Scientist: This site on a Fur family transcriptional regulator from Bacteroidales mixes acidic side chains, hydrophobic patches and loops with exposed backbone. How does a nanobody satisfy all three?

The target, possibly a single domain, is: MDMDAYLDILKQREIRPTAIRLLILKAMMRFERAFSLLDLENELDTVDKSTASRTINLFLDHHLIHCIDDGSGSLKYSVCGNDCNCSVSELHAHFYCLK

The starting nanobody is: QVQLQESGGGLVQAGGSLRLSCAASGNNVKFIAMGWYRQAPGKERELVASINLGGGTKYADSVKGRFTISRDNAKNTVYLQMNSLKPEDTAVYYCAAISVSSFPFTRLGEKTADYWGQGTQVTVSS

Here is the predicted structure of the unmutated complex.
Amino acid sequence: MDMDAYLDILKQREIRPTAIRLLILKAMMRFERAFSLLDLENELDTVDKSTASRTINLFLDHHLIHCIDDGSGSLKYSVCGNDCNCSVSELHAHFYCLK
Amino acid sequence: QVQLQESGGGLVQAGGSLRLSCAASGNNVKFIAMGWYRQAPGKERELVASINLGGGTKYADSVKGRFTISRDNAKNTVYLQMNSLKPEDTAVYYCAAISVSSFPFTRLGEKTADYWGQGTQVTVSS
């Protein structure tokens, strides 16, 4: 089951798994590149903005995702290890995620 | 013990199609990425296609538009549909995977895979 793999990822980052956290992580991992809060909200029909935002902050604090500056002027995020093609940013992102 | 087993290789004429399969067996391991490498005689092994847990895919430039990777998450099985085959596609194709335990190292291509199959020969005749 693909949910079992998401469960293991949350546990490895010391995040208590909940149904909502698993759903949000699964949605985040569908993005091929950096995503915004709005991108995440649009992917998730049943999760309100405050829940998505709190979960982003939780995942940031536990090094499951990291911030990306893509030059667009809005905050972007990426699941650690799923970054595309930013070699200098990727180096800093990998160090952050390994902590 | 985890094993990756490829199947579906063989001899095919140029312009033809093959579908490779890779099934994982053994201990109850979960994968965060699976994919295919190939190695032609006298060449370095190269990443052909990969698919991650979230469904994100990556392809070598030489196979884009012709090959499609897909994954059956319930069975830890990955497939490579190879269309419009060319003689330069002739190689041994290897299945590879990264375990969930290797998170956050989740990408084939820039990180050594945790598991490898024994390889299956694909030969494309003119």
């Amino acid at each position: 089951m693909d949910m079992d793999a998401y469960l293991d990822i949350l546990k490895q980052r010391e995040i208590r798994p909940t149904a909502i956290r698993l759903l949000i992580l699964k949605a985040m991992m569908r993005f091929e590149r950096a995503f915004s809060l709005l991108d995440l909200e649009n992917e998730l029909d049943t999760v309100d903005k405050s829940t998505a935002s709190r979960t982003i902050n939780l995942f940031l604090d536990h090094h499951l995702i990291h911030c990306i500056d893509d030059g667009s002027g809005s905050l972007k995020y990426s699941v650690c290890g799923n970054d595309c093609n930013c070699s200098v940013s990727e180096l800093h992102a990998h160090f952050y995620c390994l902590k | 013990q985890v094993q990756l087993q490829e199947s579906g290789g063989g001899l095919v004429q140029a312009g033809g199609s093959l579908r490779l399969s890779c099934a994982a067996s053994g201990n109850n391991v979960k994968f965060i990425a699976m994919g295919w490498y190939r190695q032609a005689p006298g060449k370095e092994r190269e990443l052909v296609a990969s698919i991650n847990l979230g469904g994100g895919t990556k392809y070598a430039d030489s196979v884009k538009g012709r090959f499609t990777i897909s994954r059956d998450n319930a069975k830890n099985t990955v497939y490579l549909q190879m269309n419009s085959l060319k003689p330069e596609d002739t190689a041994v194709y290897y299945c590879a995977a990264i375990s969930v335990s290797s998170f956050p190292f989740t990408r084939l291509g820039e990180k050594t895979a945790d598991y490898w199959g024994q390889g299956t020969q694909v030969t494309v005749s003119s």

Colleague: Our evidence is computed, not measured: effects on binding are read from predicted complexes and assessments of their interfaces. Numbering is sequential along each chain, without an antibody scheme. Mutations are always in the nanobody, and the partners they touch are the target's. Each variant is compared with the parent, the best design so far.

Scientist: Take S101R with P104Q, in CDR3. S101 grazes the target's Q12, while P104 rests against C80, C97 and L98.

Colleague: Computed binding goes down sharply, and no reliable placement emerges. Losing a rigid, nonpolar ring may be costly, though the bulky arginine could also be responsible.

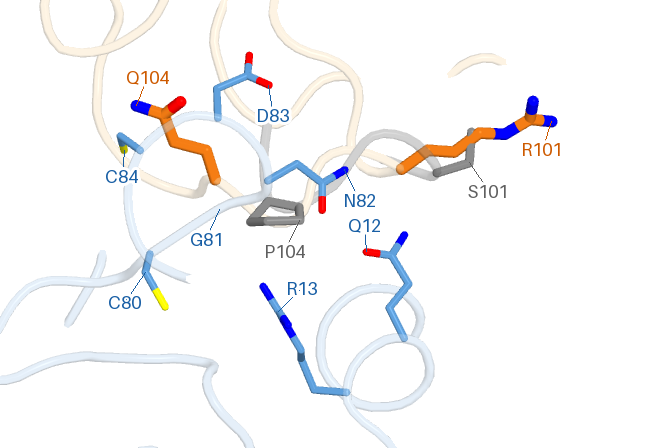
P104Q and S101R near target Q12, R13 and C80 to C84, with old side chains gray, new ones orange and target residues blue. Throughout, dashed lines are the polar contacts of just the one model drawn; only those that persist from model to model count as bonds in the text.

Scientist: What about K30R with F103P? In CDR1, K30 lies against the target's D4, A5 and D8, forming a salt bridge with D8. F103, in CDR3, contacts I9, Q12, R13, L64 and V79.

Colleague: That variant is expected to be a weaker binder, and its position is uncertain. Arginine keeps the charge, whereas proline removes a broad aromatic surface, making F103P the likelier cause.

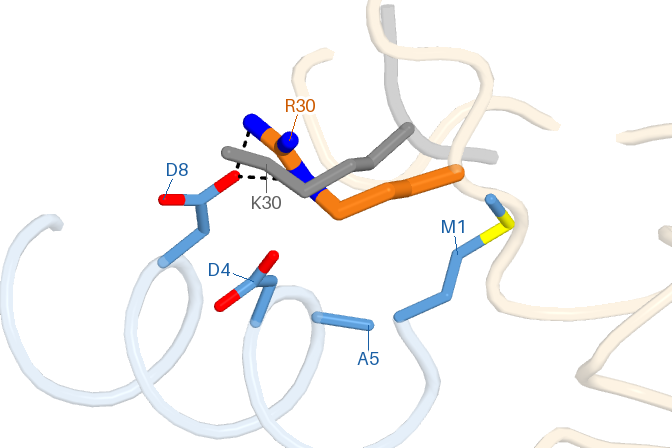
K30R beside target M1, D4, A5 and D8.

Scientist: And V29P with G56V? V29, in CDR1, has no lasting partner, and G56, in CDR2, just brushes the target's E32.

Colleague: Computed binding goes up greatly, and this becomes the parent. V56 settles against the target's R30 and E32, while P29 stays clear. Valine may add buried surface and proline may stiffen its loop, but their contributions can't be separated.

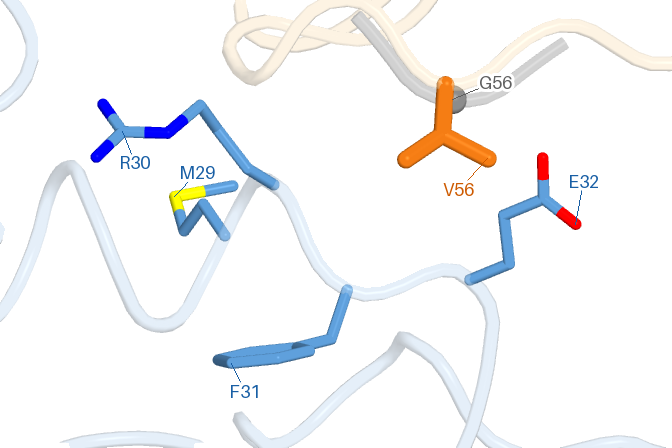
G56V beside target M29, R30, F31 and E32.

Scientist: Suppose K30R comes with T106R. K30 pairs with the target's D8, and T106, in CDR3, hydrogen-bonds to the backbone of G81.

Colleague: It comes out behind in the prediction. The binder's R30 forms salt bridges with both D4 and D8, but R106 finds no steady partner, and neighboring R107 loses its bond to the D83 backbone. An extra salt bridge apparently can't offset a loosened CDR3.

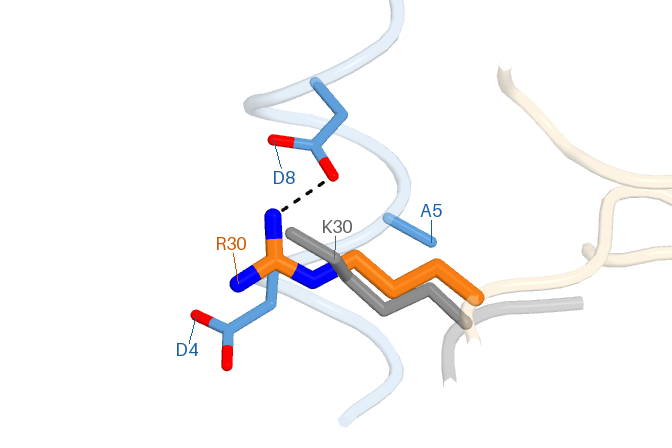
K30R with target D4, A5 and D8.

Scientist: How about F105I with T106R? F105 leans on the target's L98, next to T106's bond with G81.

Colleague: The pair is predicted to bind far more weakly. I105 only skims R13, R106 only skims G81, and F103 loses Q12. Changing these neighbors together seems to unseat the loop.

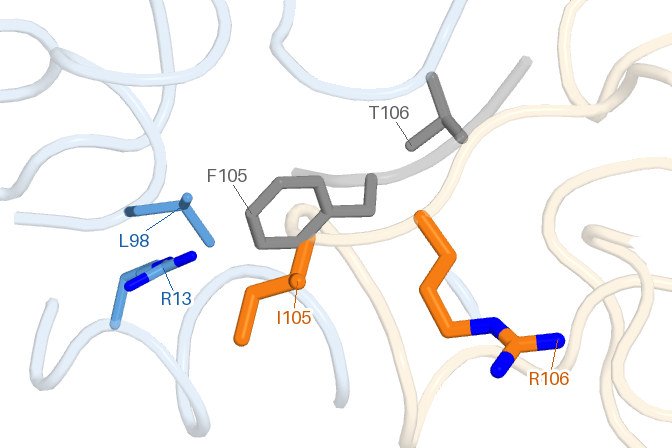
F105I and T106R with target R13 and L98, the old binder overlaid on the new pose.

Scientist: Then V100P with T106R? V100, in CDR3, sits against the target's helix at A5, D8 and I9, and T106 holds G81.

Colleague: Computed binding goes down steeply, with no dependable pose. Proline restricts the backbone and arginine replaces a short hydrogen-bonding side chain, so either might disturb CDR3.

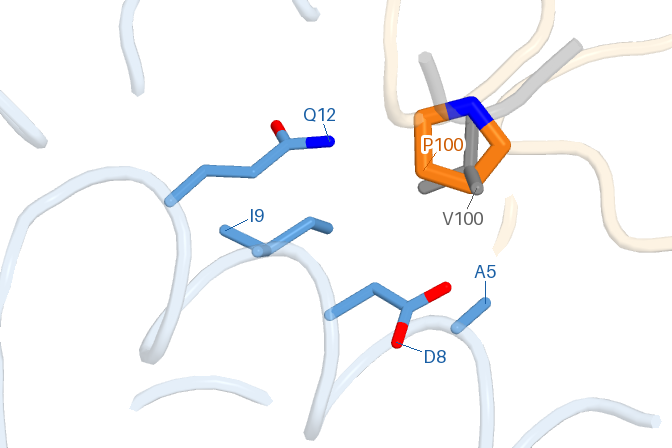
V100P near target A5, D8, I9 and Q12.

Scientist: Consider N52G with R107S. N52, in CDR2, lightly touches the target's M29 and N82. R107 lies on G81 and hydrogen-bonds to the backbone of N82 and D83.

Colleague: This is expected to be a much weaker binder. Neither new residue keeps a partner, and P104 loses L98. Serine is probably too short to reach those backbone groups, and glycine has no side chain to offer.

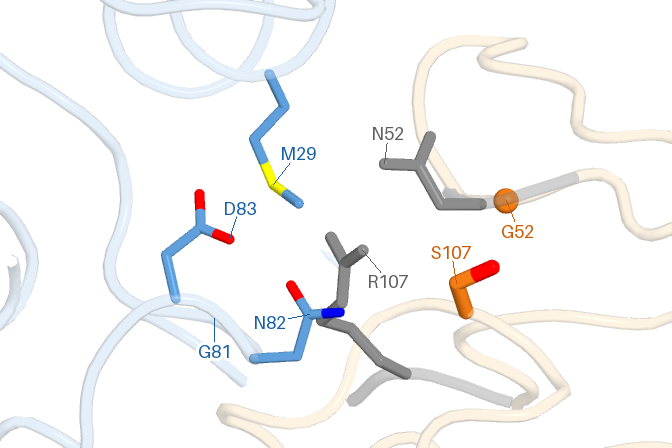
R107S and N52G near target M29, G81, N82 and D83.

Scientist: What if K30R accompanies R107H? The old residues hold the target's D8 and its G81 to D83 loop, respectively.

Colleague: The variant is predicted to bind more weakly. The binder's R30 keeps the D8 salt bridge, but H107 merely grazes G81 and N82. Histidine likely lacks arginine's reach and array of hydrogen-bond donors.

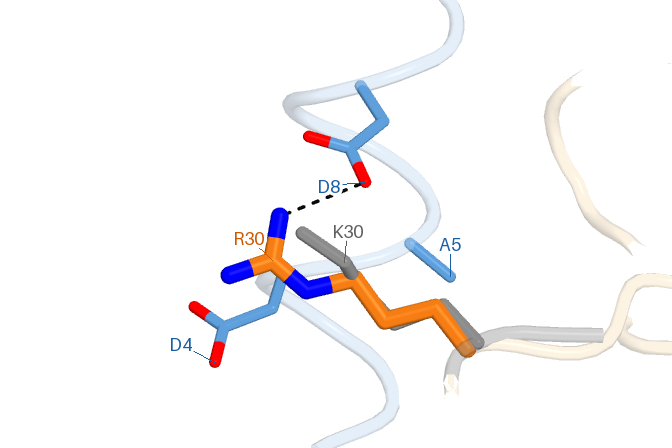
K30R alongside target D4, A5 and D8.

Scientist: And K30R with P104D? K30 has its salt bridge to the target's D8, and P104 rests on C80 and L98.

Colleague: It comes out far behind in the prediction, in a different pose. The binder's R30 now bonds to the M29 backbone, and D104 hardly touches M3. As with glutamine earlier, a polar side chain may suit proline's nonpolar spot poorly.

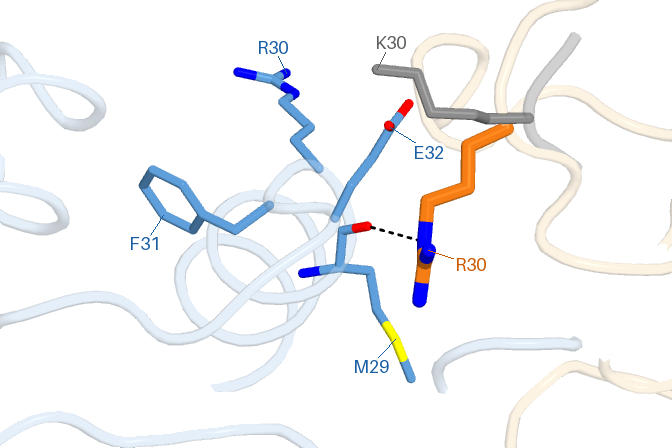
K30R with target M29 to E32, the old binder overlaid on the new pose.

Scientist: Now K30R with N52R. K30 contacts the target's D4, A5 and D8, while N52 only brushes M29 and N82.

Colleague: This one is predicted to bind more tightly and becomes the parent, retaining V29P and G56V. The binder's R30 keeps the D8 salt bridge. R52 hydrogen-bonds to the backbone of M29 and F31 and lies against N82. Arginine's long reach toward backbone carbonyls plausibly explains the gain, though neither mutation appears alone.

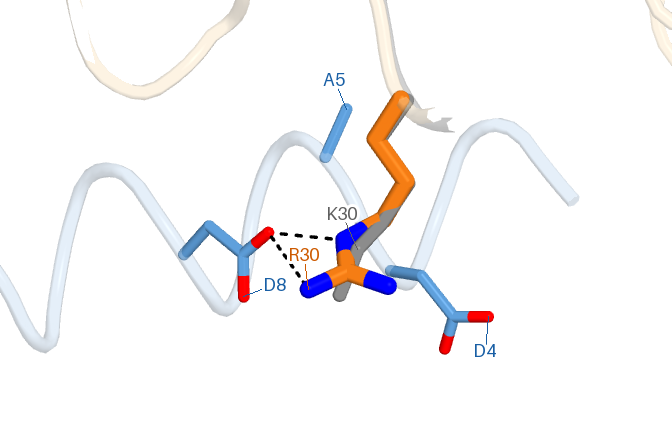
K30R next to target D4, A5 and D8.

Scientist: How does V100P with T106R fare on this parent? V100 meets the target's A5, D8 and I9, and T106 both touches and hydrogen-bonds to G81.

Colleague: Computed binding goes down. P100 keeps A5 and D8 but loses I9, and R106 scarcely reaches G81. New salt bridges, from the binder's K58 to D83 and R71 to D2, apparently don't replace the close fit.

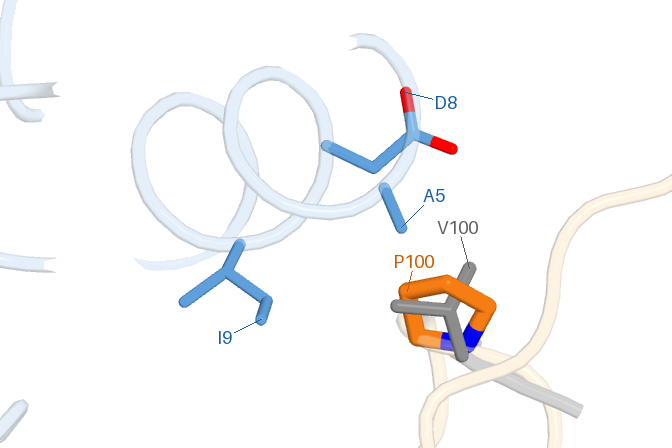
V100P against target A5, D8 and I9.

Scientist: What about T106R with G109E? T106 holds the target's G81, and G109, also in CDR3, has no regular contact.

Colleague: It is expected to be a weaker binder. R106 again loses the G81 bond, F103 slips off Q12 and R13, and E109 lands near the target's D83. Repulsion between those acids may add to the cost.

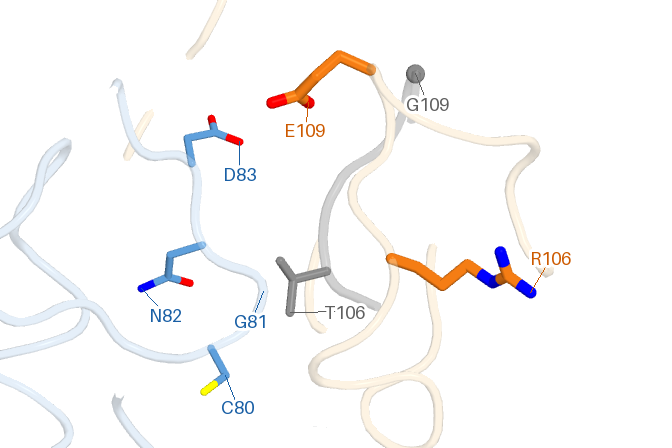
T106R and G109E near target C80 to D83.

Scientist: Take R30G with F103D. The binder's R30 pairs with the target's D8. F103 spans I9, Q12, R13, L64, V79 and C80, and its backbone bonds to Q12.

Colleague: The prediction puts it far behind, without a trustworthy pose. Glycine cannot form the salt bridge, and aspartate brings charge to a largely hydrophobic patch. Either could explain the drop.

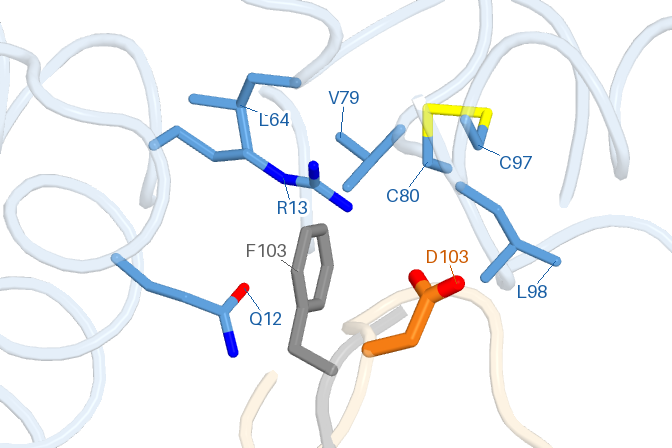
F103D with target Q12, R13, L64, V79, C80, C97 and L98, the variant overlaid on the earlier pose.

Scientist: And V100M with R107Q? V100 fits against the target's A5, D8 and I9, while R107 bonds to the N82 backbone and touches C84.

Colleague: Computed binding goes down a long way, and the pose shifts. M100 only grazes A5, Q107 has no stable partner, and F103 loses I9. Methionine may be too long for this spot, and glutamine too short to replace arginine.

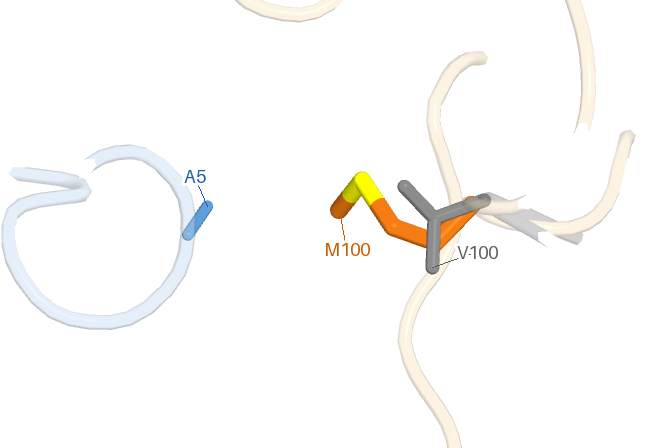
V100M near target A5, the old binder overlaid on the new pose.

Scientist: What of F103I with T106S? F103 covers the patch around the target's I9, L64 and V79, and T106 holds G81.

Colleague: They are predicted to bind much more weakly. I103 keeps only I9, S106 disengages, and P104 loses C80 and L98. Hydrophobicity alone seems insufficient at 103, and a hydroxyl alone may not suffice at 106.

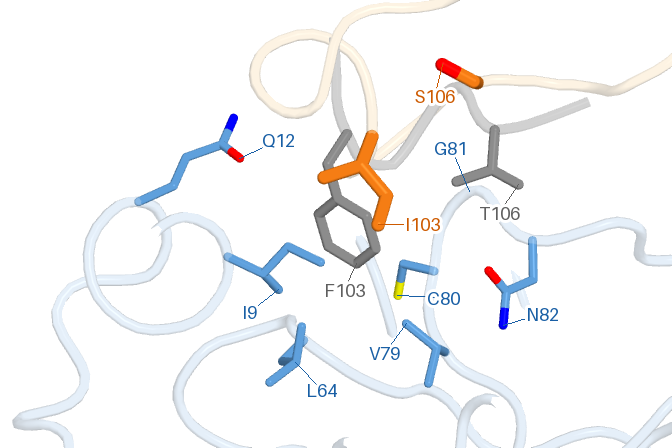
F103I and T106S with target I9, Q12, L64, V79, C80, G81 and N82.

Scientist: Consider L53M with F103T. L53, in CDR2, nestles among the target's D2, A5, Y6 and M29, and F103 occupies its broad patch.

Colleague: That is expected to be a far weaker binder, with no clear placement. Small, polar threonine probably cannot cover for phenylalanine, which leaves methionine's own effect unknown.

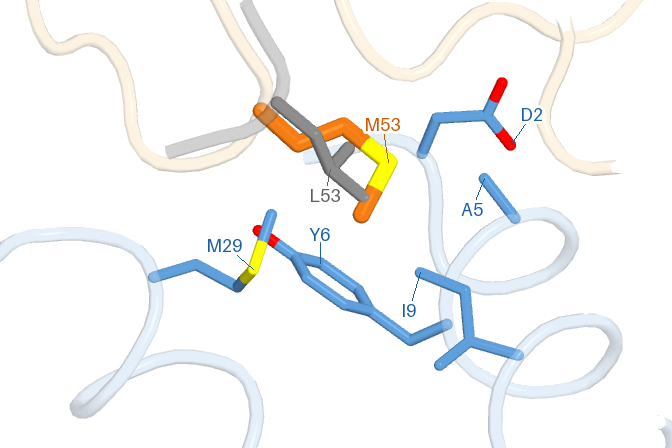
L53M among target D2, A5, Y6, I9 and M29.

Scientist: How about R52N with T106N? R52 bonds to the target's backbone at M29 and F31, and T106 does so at G81.

Colleague: It comes out behind in the prediction. N106 hydrogen-bonds to N82 and the C80 backbone while still touching G81, but N52 only brushes M29 and N82. Since 106 stays engaged, I suspect the loss of R52's bonds.

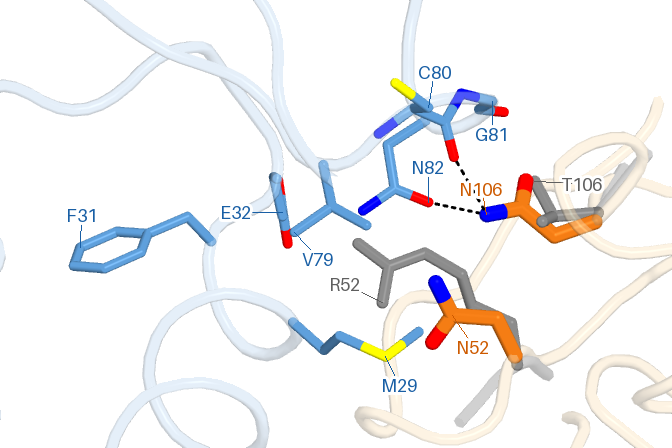
T106N and R52N with target M29, F31, E32 and V79 to N82.

Scientist: And L53W with T106Q? L53 fits between the target's D2, A5, Y6 and M29, and T106 sits on G81.

Colleague: Computed binding goes down heavily, and the complex can't be placed with confidence. Tryptophan may crowd leucine's niche, and glutamine may be too long for the close approach to G81.

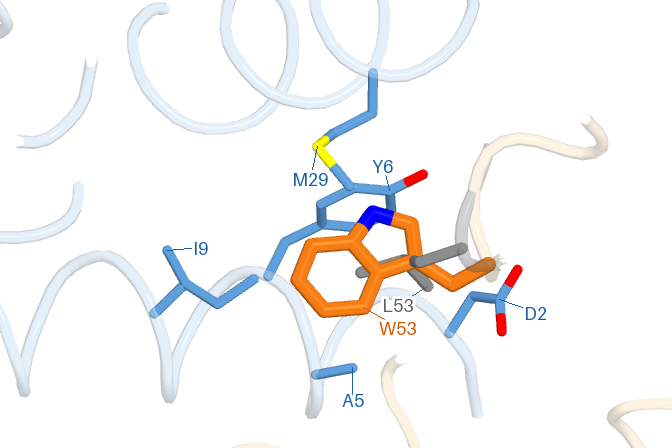
L53W with target D2, A5, Y6, I9 and M29, the variant overlaid on the earlier pose.

Scientist: Which design is best overall?

Colleague: The one carrying V29P, K30R, N52R and G56V. It is predicted to bind far more tightly than the start, with moderate confidence in its interface.

Its sequence is: QVQLQESGGGLVQAGGSLRLSCAASGNNPRFIAMGWYRQAPGKERELVASIRLGGVTKYADSVKGRFTISRDNAKNTVYLQMNSLKPEDTAVYYCAAISVSSFPFTRLGEKTADYWGQGTQVTVSS

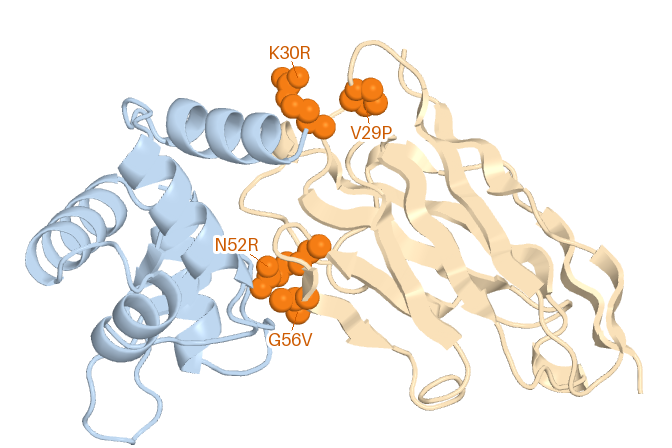
The whole final complex, with the target pale blue, the binder pale orange and side chains differing from the start as orange spheres.

Scientist: So what does this target want from a binder?

Colleague: Mutations come in pairs, so individual preferences are inferences. The predictions favor an intact CDR3: compact V100 against the target's helix, aromatic F103 across I9, L64 and V79, and nonpolar P104 and F105 by L98. They favor a short hydrogen-bonding residue such as threonine at 106, beside G81, and arginine at 107 to reach the N82 backbone.

Elsewhere, they favor a positive charge at binder position 30 facing D8, arginine at 52 reaching the M29 and F31 backbone, leucine at 53, and valine at 56 against E32, together with proline at 29. They argue against shrinking 103 or 107, making 104 polar, lengthening 106, placing an acid near the target's D83, or trading a close fit for extra salt bridges.